# Fitting a minibinder to a streptococcal ToxN/AbiQ toxin

A phenylalanine on a helix of the target offers its ring to an incoming binder, with another phenylalanine and charged side chains nearby. The target is a ToxN/AbiQ family toxin from a Streptococcus type III toxin-antitoxin system, and the binder is a helical protein of 68 residues. All structures and outcomes here are computed rather than measured, so real binding may differ.

Target sequence: MTEFSFHFISDSYINYLRKKEPHIQENKKGTRPYLVLGVAINGLEYYIPFSSPKFIENETGEITYSAPKIHKNLFHTLSRVNSEGKVEYLGNLLINNMLPAPLTEVDFIDFKELFATDKQYAILLSKQYDVVKNDIEKIVAQALKVYNMRVGVGELSDLNPYQTLIKNQCCDFQLLELMKSNYEK

Starting binder: RRRRRTFDAREAVERIRELLRSGNPKEAARLFLRFMDNDPDNDDAIEIFRIVADASDDTFKAIIALFR

Predicted starting complex, target first:
Amino acid sequence: MTEFSFHFISDSYINYLRKKEPHIQENKKGTRPYLVLGVAINGLEYYIPFSSPKFIENETGEITYSAPKIHKNLFHTLSRVNSEGKVEYLGNLLINNMLPAPLTEVDFIDFKELFATDKQYAILLSKQYDVVKNDIEKIVAQALKVYNMRVGVGELSDLNPYQTLIKNQCCDFQLLELMKSNYEK
Amino acid sequence: RRRRRTFDAREAVERIRELLRSGNPKEAARLFLRFMDNDPDNDDAIEIFRIVADASDDTFKAIIALFR
């Protein structure tokens, strides 16, 4: 079973990356959690941001889950069946926006400490943790595929429609790797 | 990594659920708080958080909300 952990990342580092990579999610004053995979991508640890679940009300008053407005291969939806037998949507892992970060800028999330300060948030993250534990092999495979697709597109002079979509919807991972290296200088 | 604690997470979960089922929410909450005070790692904390996620007892929920 692949190891993983949850971390927060500093505002200063995220804002630094956002200066050149606008795909990077706002950090919500250091409260956006990131998933860290126990496998290296291009020799680096990558951090995958969580996004909150969104719901929309249709014309008949039904509340339905609203998936991210990006290609389905670029995110992983977290869901489970709750004690009432209903599907509970817990949000998404935005693999398209994964990023490398220096160890000095990341903070391991201790769920006991989080429970002391924000009990509802700690419970949400614990549910997400259980789902990630079950899905981890799929998430790792998806992250590796997304990385390779995006890097490969950057080397091409002619793009088909799918490759254009990948280029437009994913962070420039090689740019982020350079920015991380420069931040550490 | 397993610590030198007096509580096993699975045993605590089973006991807390039993106390809730038998109408003893104050004792269930006290046991929950004792477990949390013993510095559980994330895997152990997550086990016991499943009880909080599914809890419907108002007295239990009110007492654990006081955890600092």

Each trial edits the current lead, initially the starting binder, and is compared with it.

## Trial 1

After F32M + F49L + F60Y, how well does this binder bind?

Prediction: Probably better than before.

On binder helix 3, Leu49 keeps the phenylalanine's contacts with target Phe111, Phe115 and Ile123, and trades Ser126 for Ala122. Tyr60 on helix 4 newly reaches target Ile123, while Met32 on helix 2 only grazes Phe115, which the old ring rested against. Binder Leu33 and Ala45 also join the interface, though Asn42 loses its hydrogen bond to target Ile109. The smaller leucine may let the hydrophobic surfaces settle together, but no edit can be credited alone. This becomes the current lead.

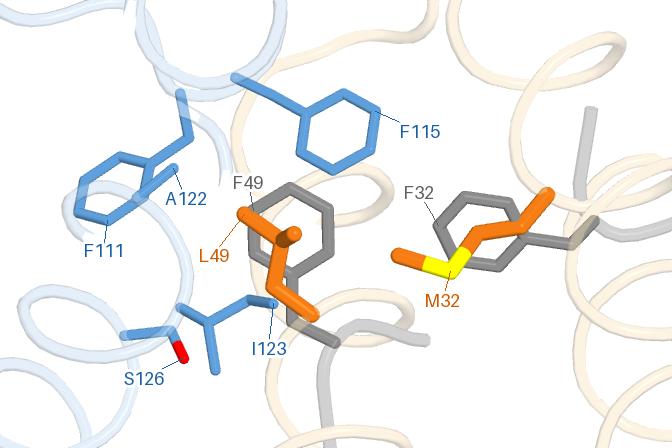
F49L and F32M near target Phe111, Phe115 and Ile123, with old side chains gray, new ones orange and target residues blue. The close-ups each come from a single predicted structure, whose polar contacts are dashed; the text goes by what most predictions agree on, which may be fewer bonds.

## Trial 2

Is D39Y + I46V + D54E affinity-enhancing, affinity-reducing or affinity-neutral?

Prediction: Strongly affinity-reducing.

No reliable complex emerges. In the current lead, loop residue Asp39 pairs with target Lys112, and on helix 3 Asp54 pairs with Arg80 while Ile46 lies against Phe111 and Tyr129. Tyrosine removes a charge, glutamate lengthens an acid and valine shortens a hydrophobic side chain, any of which could loosen the fit. The edits are dropped.

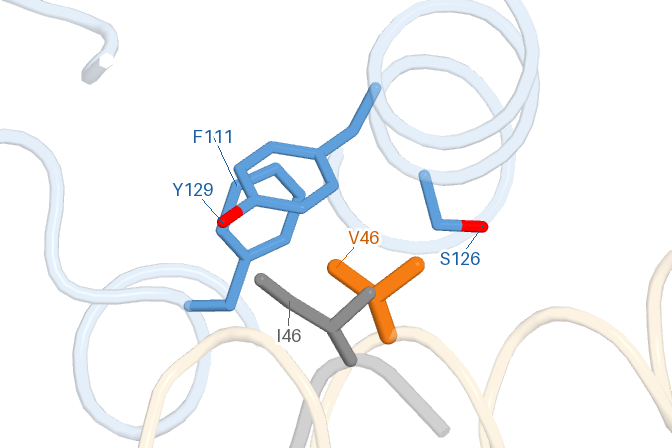
I46V beside target Phe111, Ser126 and Tyr129.

## Trial 3

In your view, is M36Y + D39Q + I46S a gain or a loss for binding?

Prediction: Seemingly a large loss.

The binder's placement becomes uncertain. Serine puts a small polar group where Ile46 covered target Phe111 and Tyr129, and glutamine cannot keep Asp39's salt bridge. Tyrosine may also fit target Phe115 less easily than the flexible Met36 of helix 2. None is kept.

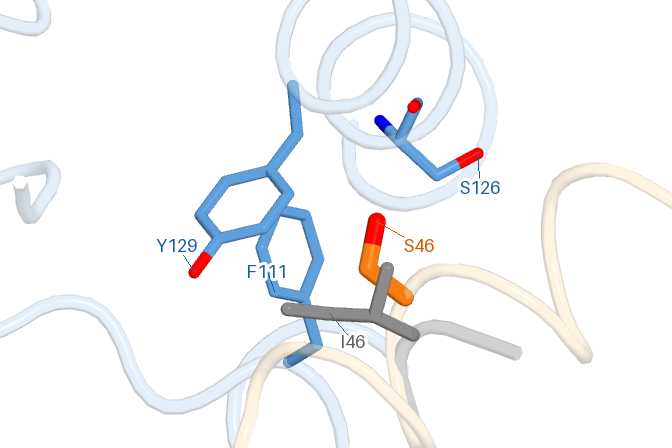
I46S beside target Phe111, Ser126 and Tyr129.

## Trial 4

How would you classify L33M + L49Y + I64M: enhancing, reducing or neutral for affinity?

Prediction: Reducing, by a wide margin.

There is no dependable arrangement to inspect. Tyr49 brings a ring and a hydroxyl to the hydrophobic patch that leucine occupied, which may suit it poorly. The methionines also replace branched side chains, Leu33 against target Phe115 and Ile64 of helix 4 against Gln120. The current lead stays.

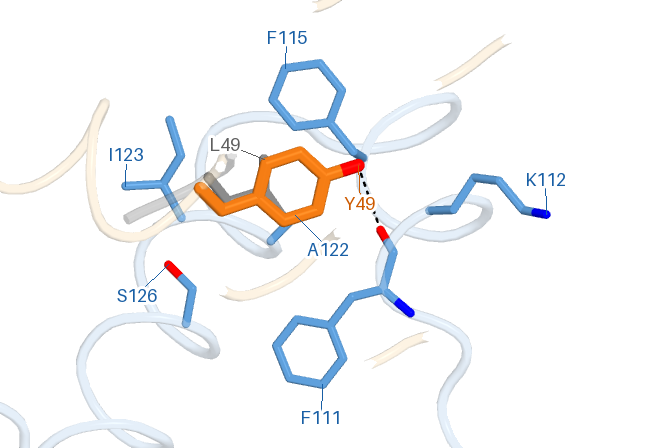
L49Y among target Phe111, Phe115, Ala122 and Ile123.

## Trial 5

Does N42S + I46L + R50Q hurt binding?

Prediction: Yes, severely.

All three sit on helix 3, and the variant finds no convincing position. Asn42 rests on target Phe108 and hydrogen-bonds to the backbone of Phe111, a reach serine may lack. Glutamine gives up Arg50's salt bridge with target Asp130, and leucine moves the branch point at 46. The edits are discarded.

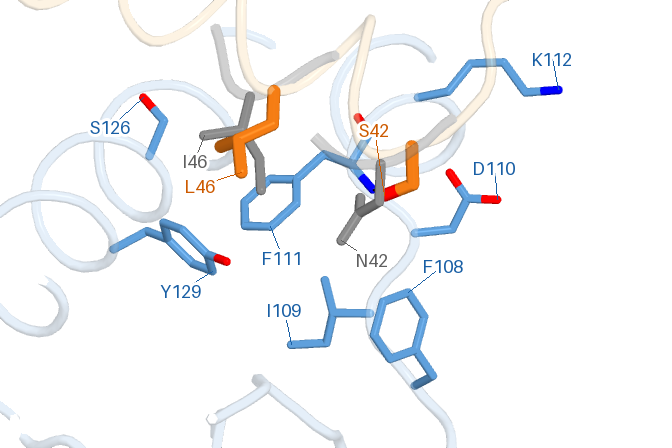
N42S and I46L near target Phe108, Phe111 and Tyr129.

## Trial 6

After L49F + A53E + I64T, how well does this binder bind?

Prediction: Probably far less well than before.

The complex is no longer placed with confidence. Phe49 was accommodated in the starting binder, so it is not an obvious sole cause. Glutamate may be too large where Ala53 of helix 3 meets target Lys127, despite the opposite charges, and threonine offers Gln120 less hydrophobic surface than Ile64. Nothing carries forward.

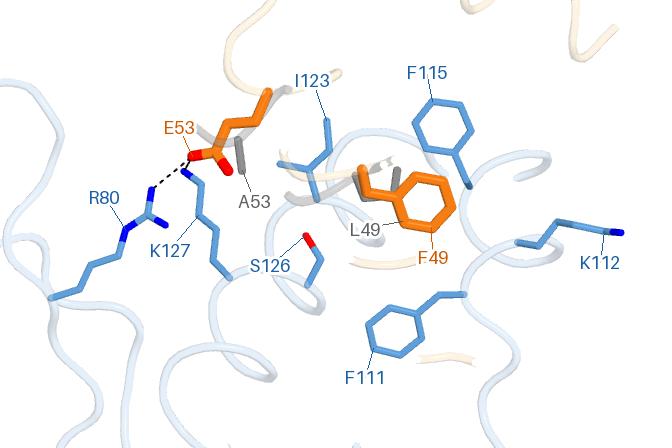
L49F and A53E near target Arg80, Phe111, Phe115, Ile123 and Lys127.

## Trial 7

Which category fits R5P + A53G + F67L: affinity-enhancing, affinity-reducing or affinity-neutral?

Prediction: Affinity-enhancing.

Where Ala53 touched target Lys127, Gly53 makes a backbone hydrogen bond to Arg80. Binder Arg50 and Asp54 gain backbone hydrogen bonds to target Ser126 and Ser83, although Val52 eases off Ile123. Losing the methyl group may let helix 3 approach more closely. Leu67 on helix 4 preserves the contacts with target Phe115 and Lys119, and position 5 stays outside the interface. All three edits enter the current lead.

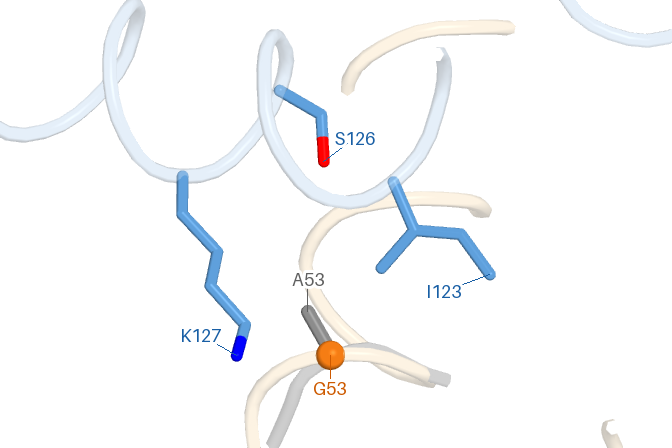
A53G near target Ile123, Ser126 and Lys127.

## Trial 8

Would you call N42D + A45H + I46A a gain or a loss for binding?

Prediction: Seemingly a heavy loss.

No trustworthy binding mode remains. Aspartate lacks the amide with which Asn42 can donate a hydrogen bond to the target backbone. Histidine may crowd target Phe111 and Lys112 where Ala45 fitted, while alanine removes most of the side chain Ile46 laid against Phe111, Ser126 and Tyr129. These helix 3 edits are dropped.

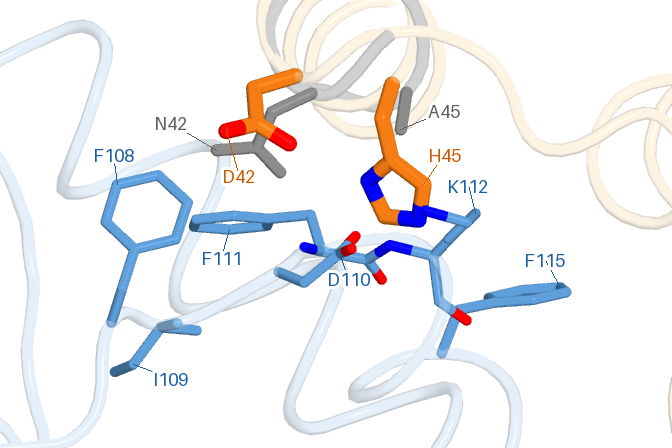
N42D and A45H, laid onto the earlier design's pose, near target Phe108, Phe111 and Lys112.

## Trial 9

Is A45R + L49V + R50K enhancing, reducing or neutral for affinity toward the target?

Prediction: Sharply reducing.

Again the docking is unresolved. Arginine brings bulk and positive charge to a spot beside target Lys112, and valine may fall short of the hydrophobic patch that Leu49 reaches. Lysine keeps Arg50's charge near target Asp130 but changes its shape. The current lead stands.

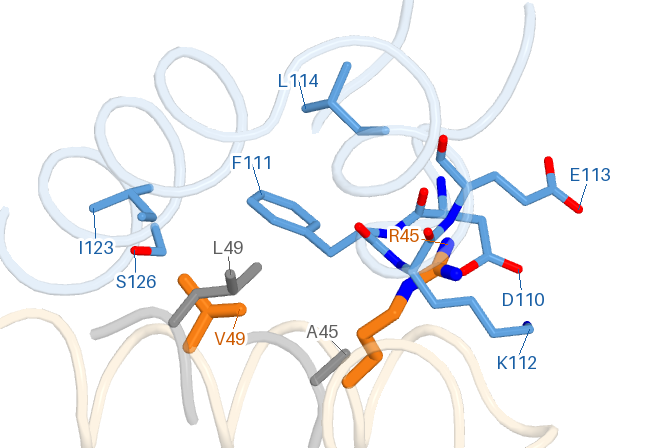
L49V and A45R, laid onto the earlier design's pose, near target Phe111, Lys112 and Ile123.

## Trial 10

Does V52F + I64F + L67W hurt binding?

Prediction: Yes, it does.

Phe64 extends the old contact with target Gln120 to Lys119 and Ile123, and Trp67 still lies on Phe115 and Lys119. Phe52, on helix 3, loses even valine's light touch on Ile123. The contacts do not explain the decline, but touching more of the target is evidently no guarantee of a better prediction. The rings are not retained.

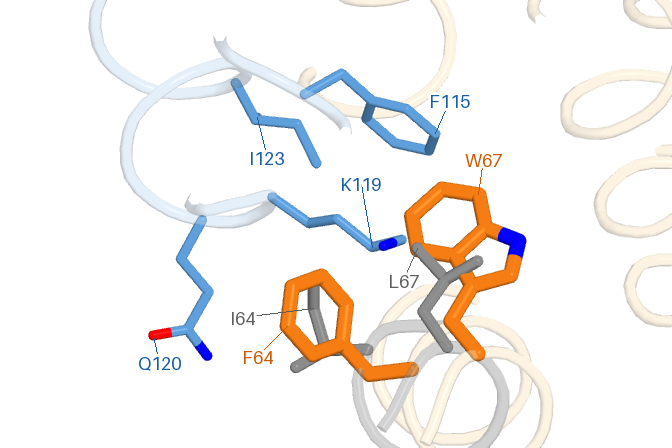
L67W and I64F near target Phe115, Lys119, Gln120 and Ile123.

## Trial 11

After A9V + M32L + D43Y, how well does this binder bind?

Prediction: Probably better than before.

Little changes at the interface. Leu32 rests on target Phe115, as methionine now does in the current lead. Tyr43 on helix 3 only brushes target Tyr129, like the aspartate it replaces, and Val9 on helix 1 makes no steady contact. Binder Arg50 newly leans on target Ser126. A better-organised binder fold is a possible reason, though the contacts leave it open. This becomes the current lead.

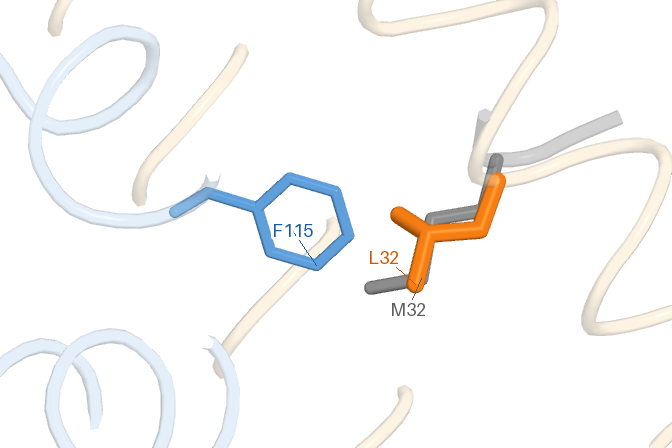
M32L beside target Phe115.

## Trial 12

Is N42H + R50T + I64V affinity-enhancing, affinity-reducing or affinity-neutral?

Prediction: Affinity-reducing.

His42 touches target Phe108, Asp110 and Phe111 and keeps the hydrogen bond to Phe111's backbone, but loses the one to Ile109. Thr50 hydrogen-bonds to target Ser126 and escapes Arg50's like-charge approach to Arg80, yet gives up the Asp130 salt bridge. Val64 still meets Gln120. The lost polar links may outweigh the new contacts, and the edits are dropped.

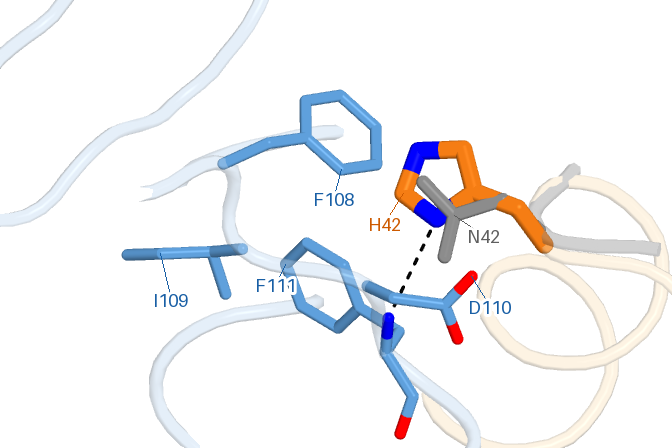
N42H beside target Phe108, Ile109, Asp110 and Phe111.

## Trial 13

Do you see P40D + R50H + L67F as a gain or a loss for binding?

Prediction: Seemingly a major loss.

The variant cannot be docked reliably. Histidine, shorter and mostly uncharged, is unlikely to reproduce Arg50's pairing with target Asp130. Aspartate removes the rigid Pro40, which rests on target Lys112 and may shape the binder's loop. Phe67 was present in earlier leads, making it a less likely cause. None is kept.

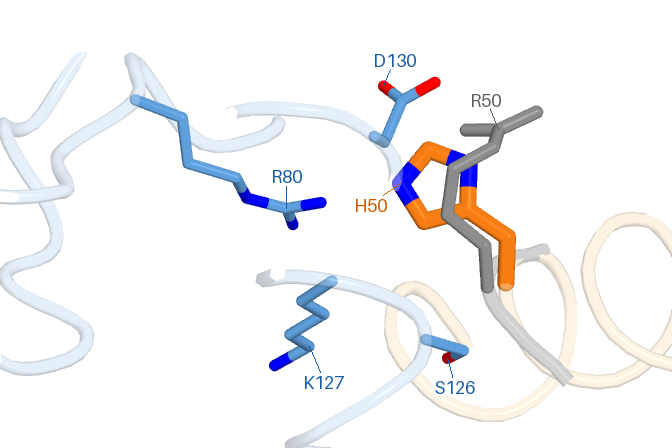
R50H near target Arg80, Ser126, Lys127 and Asp130.

## Trial 14

How would you classify L33Q + D39L + R68E: enhancing, reducing or neutral for affinity?

Prediction: Roughly neutral.

Gln33 only skims target Phe115 and Lys119, where leucine sat against Phe115. Leu39 replaces the salt bridge to target Lys112 with a packing contact, and binder Pro40 leaves that lysine. The terminal residue stays marginal, shifting from target Gln120 to Lys119. The Asp39 salt bridge thus looks dispensable in this combination. The current lead stays.

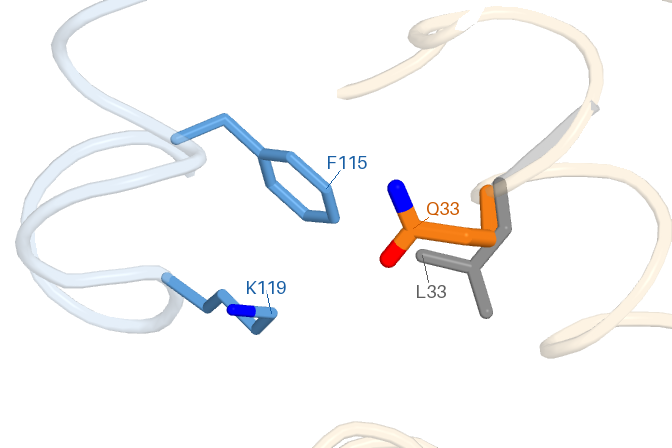
L33Q beside target Phe115 and Lys119.

## Trial 15

Does D39N + Y60H + L67R hurt binding?

Prediction: Yes, badly.

Asn39 keeps a hydrogen bond to target Lys112 in place of the salt bridge. His60 has only a faint hold on Ile123, and binder Leu49 loses that residue too. Arg67 leaves Phe115 and Lys119, perhaps repelled by the lysine, although binder Ile63 picks up Phe115. Since trial 14 tolerated losing the salt bridge, weakened hydrophobic packing is the likelier explanation. The edits are discarded.

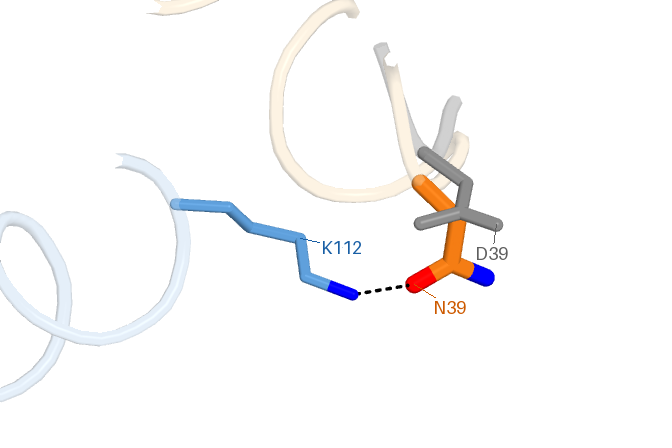
D39N beside target Lys112.

## Trial 16

After A45P + L67Q + R68Q, how well does this binder bind?

Prediction: Probably much less well than before.

No credible complex forms. Proline may distort helix 3 where Ala45 meets target Phe111, and glutamine makes Leu67's contact with Phe115 and Lys119 more polar. Arg68 only grazed target Gln120, so its replacement probably matters less. These edits are dropped.

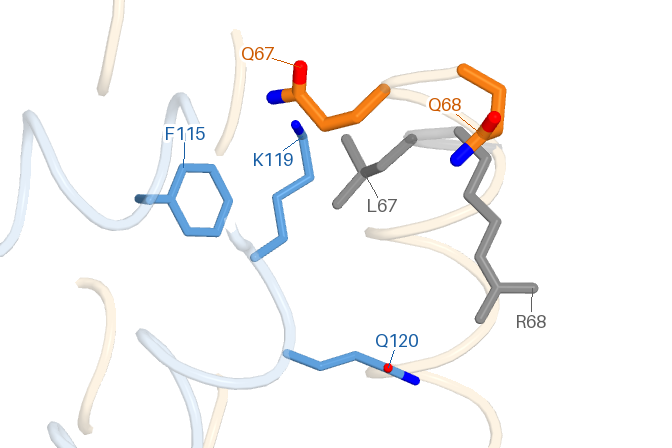
L67Q and R68Q near target Phe115, Lys119 and Gln120.

## The resulting design

The best design comes from trial 11 and carries R5P + A9V + F32L + D43Y + F49L + A53G + F60Y + F67L relative to the start. It is predicted to bind far better than the starting binder, with a confidently modelled interface.

Final binder: RRRRPTFDVREAVERIRELLRSGNPKEAARLLLRFMDNDPDNYDAIEILRIVGDASDDTYKAIIALLR

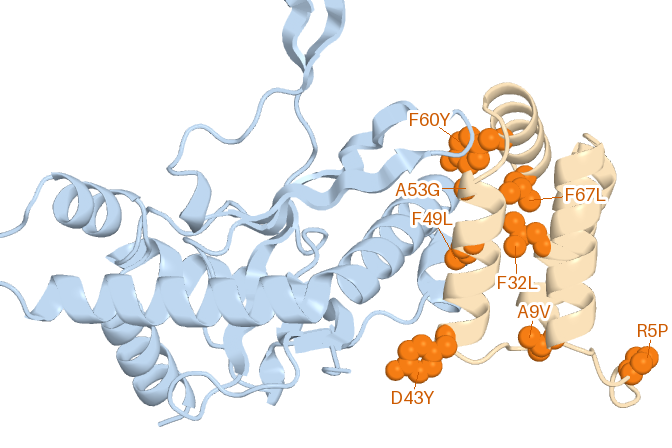
The whole final complex, with the target pale blue, the binder pale orange and side chains that differ from the start as orange spheres.

## What does this target want from a binder?

The predictions favor hydrophobic cover over target Phe111, Phe115 and Ile123, though no edit was tried alone. Binder Leu49 spans that patch. Leu32, Leu33, Met36 and Leu67 surround Phe115, Tyr60 meets Ile123, and Ile64 rests on neighbouring Gln120. Ile46 lies against Phe111 and Tyr129, and every variant replacing it fares far worse.

They also favor small residues at binder positions 45 and 53, and well-placed polar groups around the patch: Asn42 for the backbone of target Ile109 and Phe111, Arg50 for Asp130, and Asp54 for Arg80. The pairing of binder Asp39 with target Lys112 appears more negotiable.

The predictions weigh against bulk or proline at binder position 45, polar side chains at 67, replacing Asn42 or Arg50, and loading 52, 64 and 67 together with aromatic rings.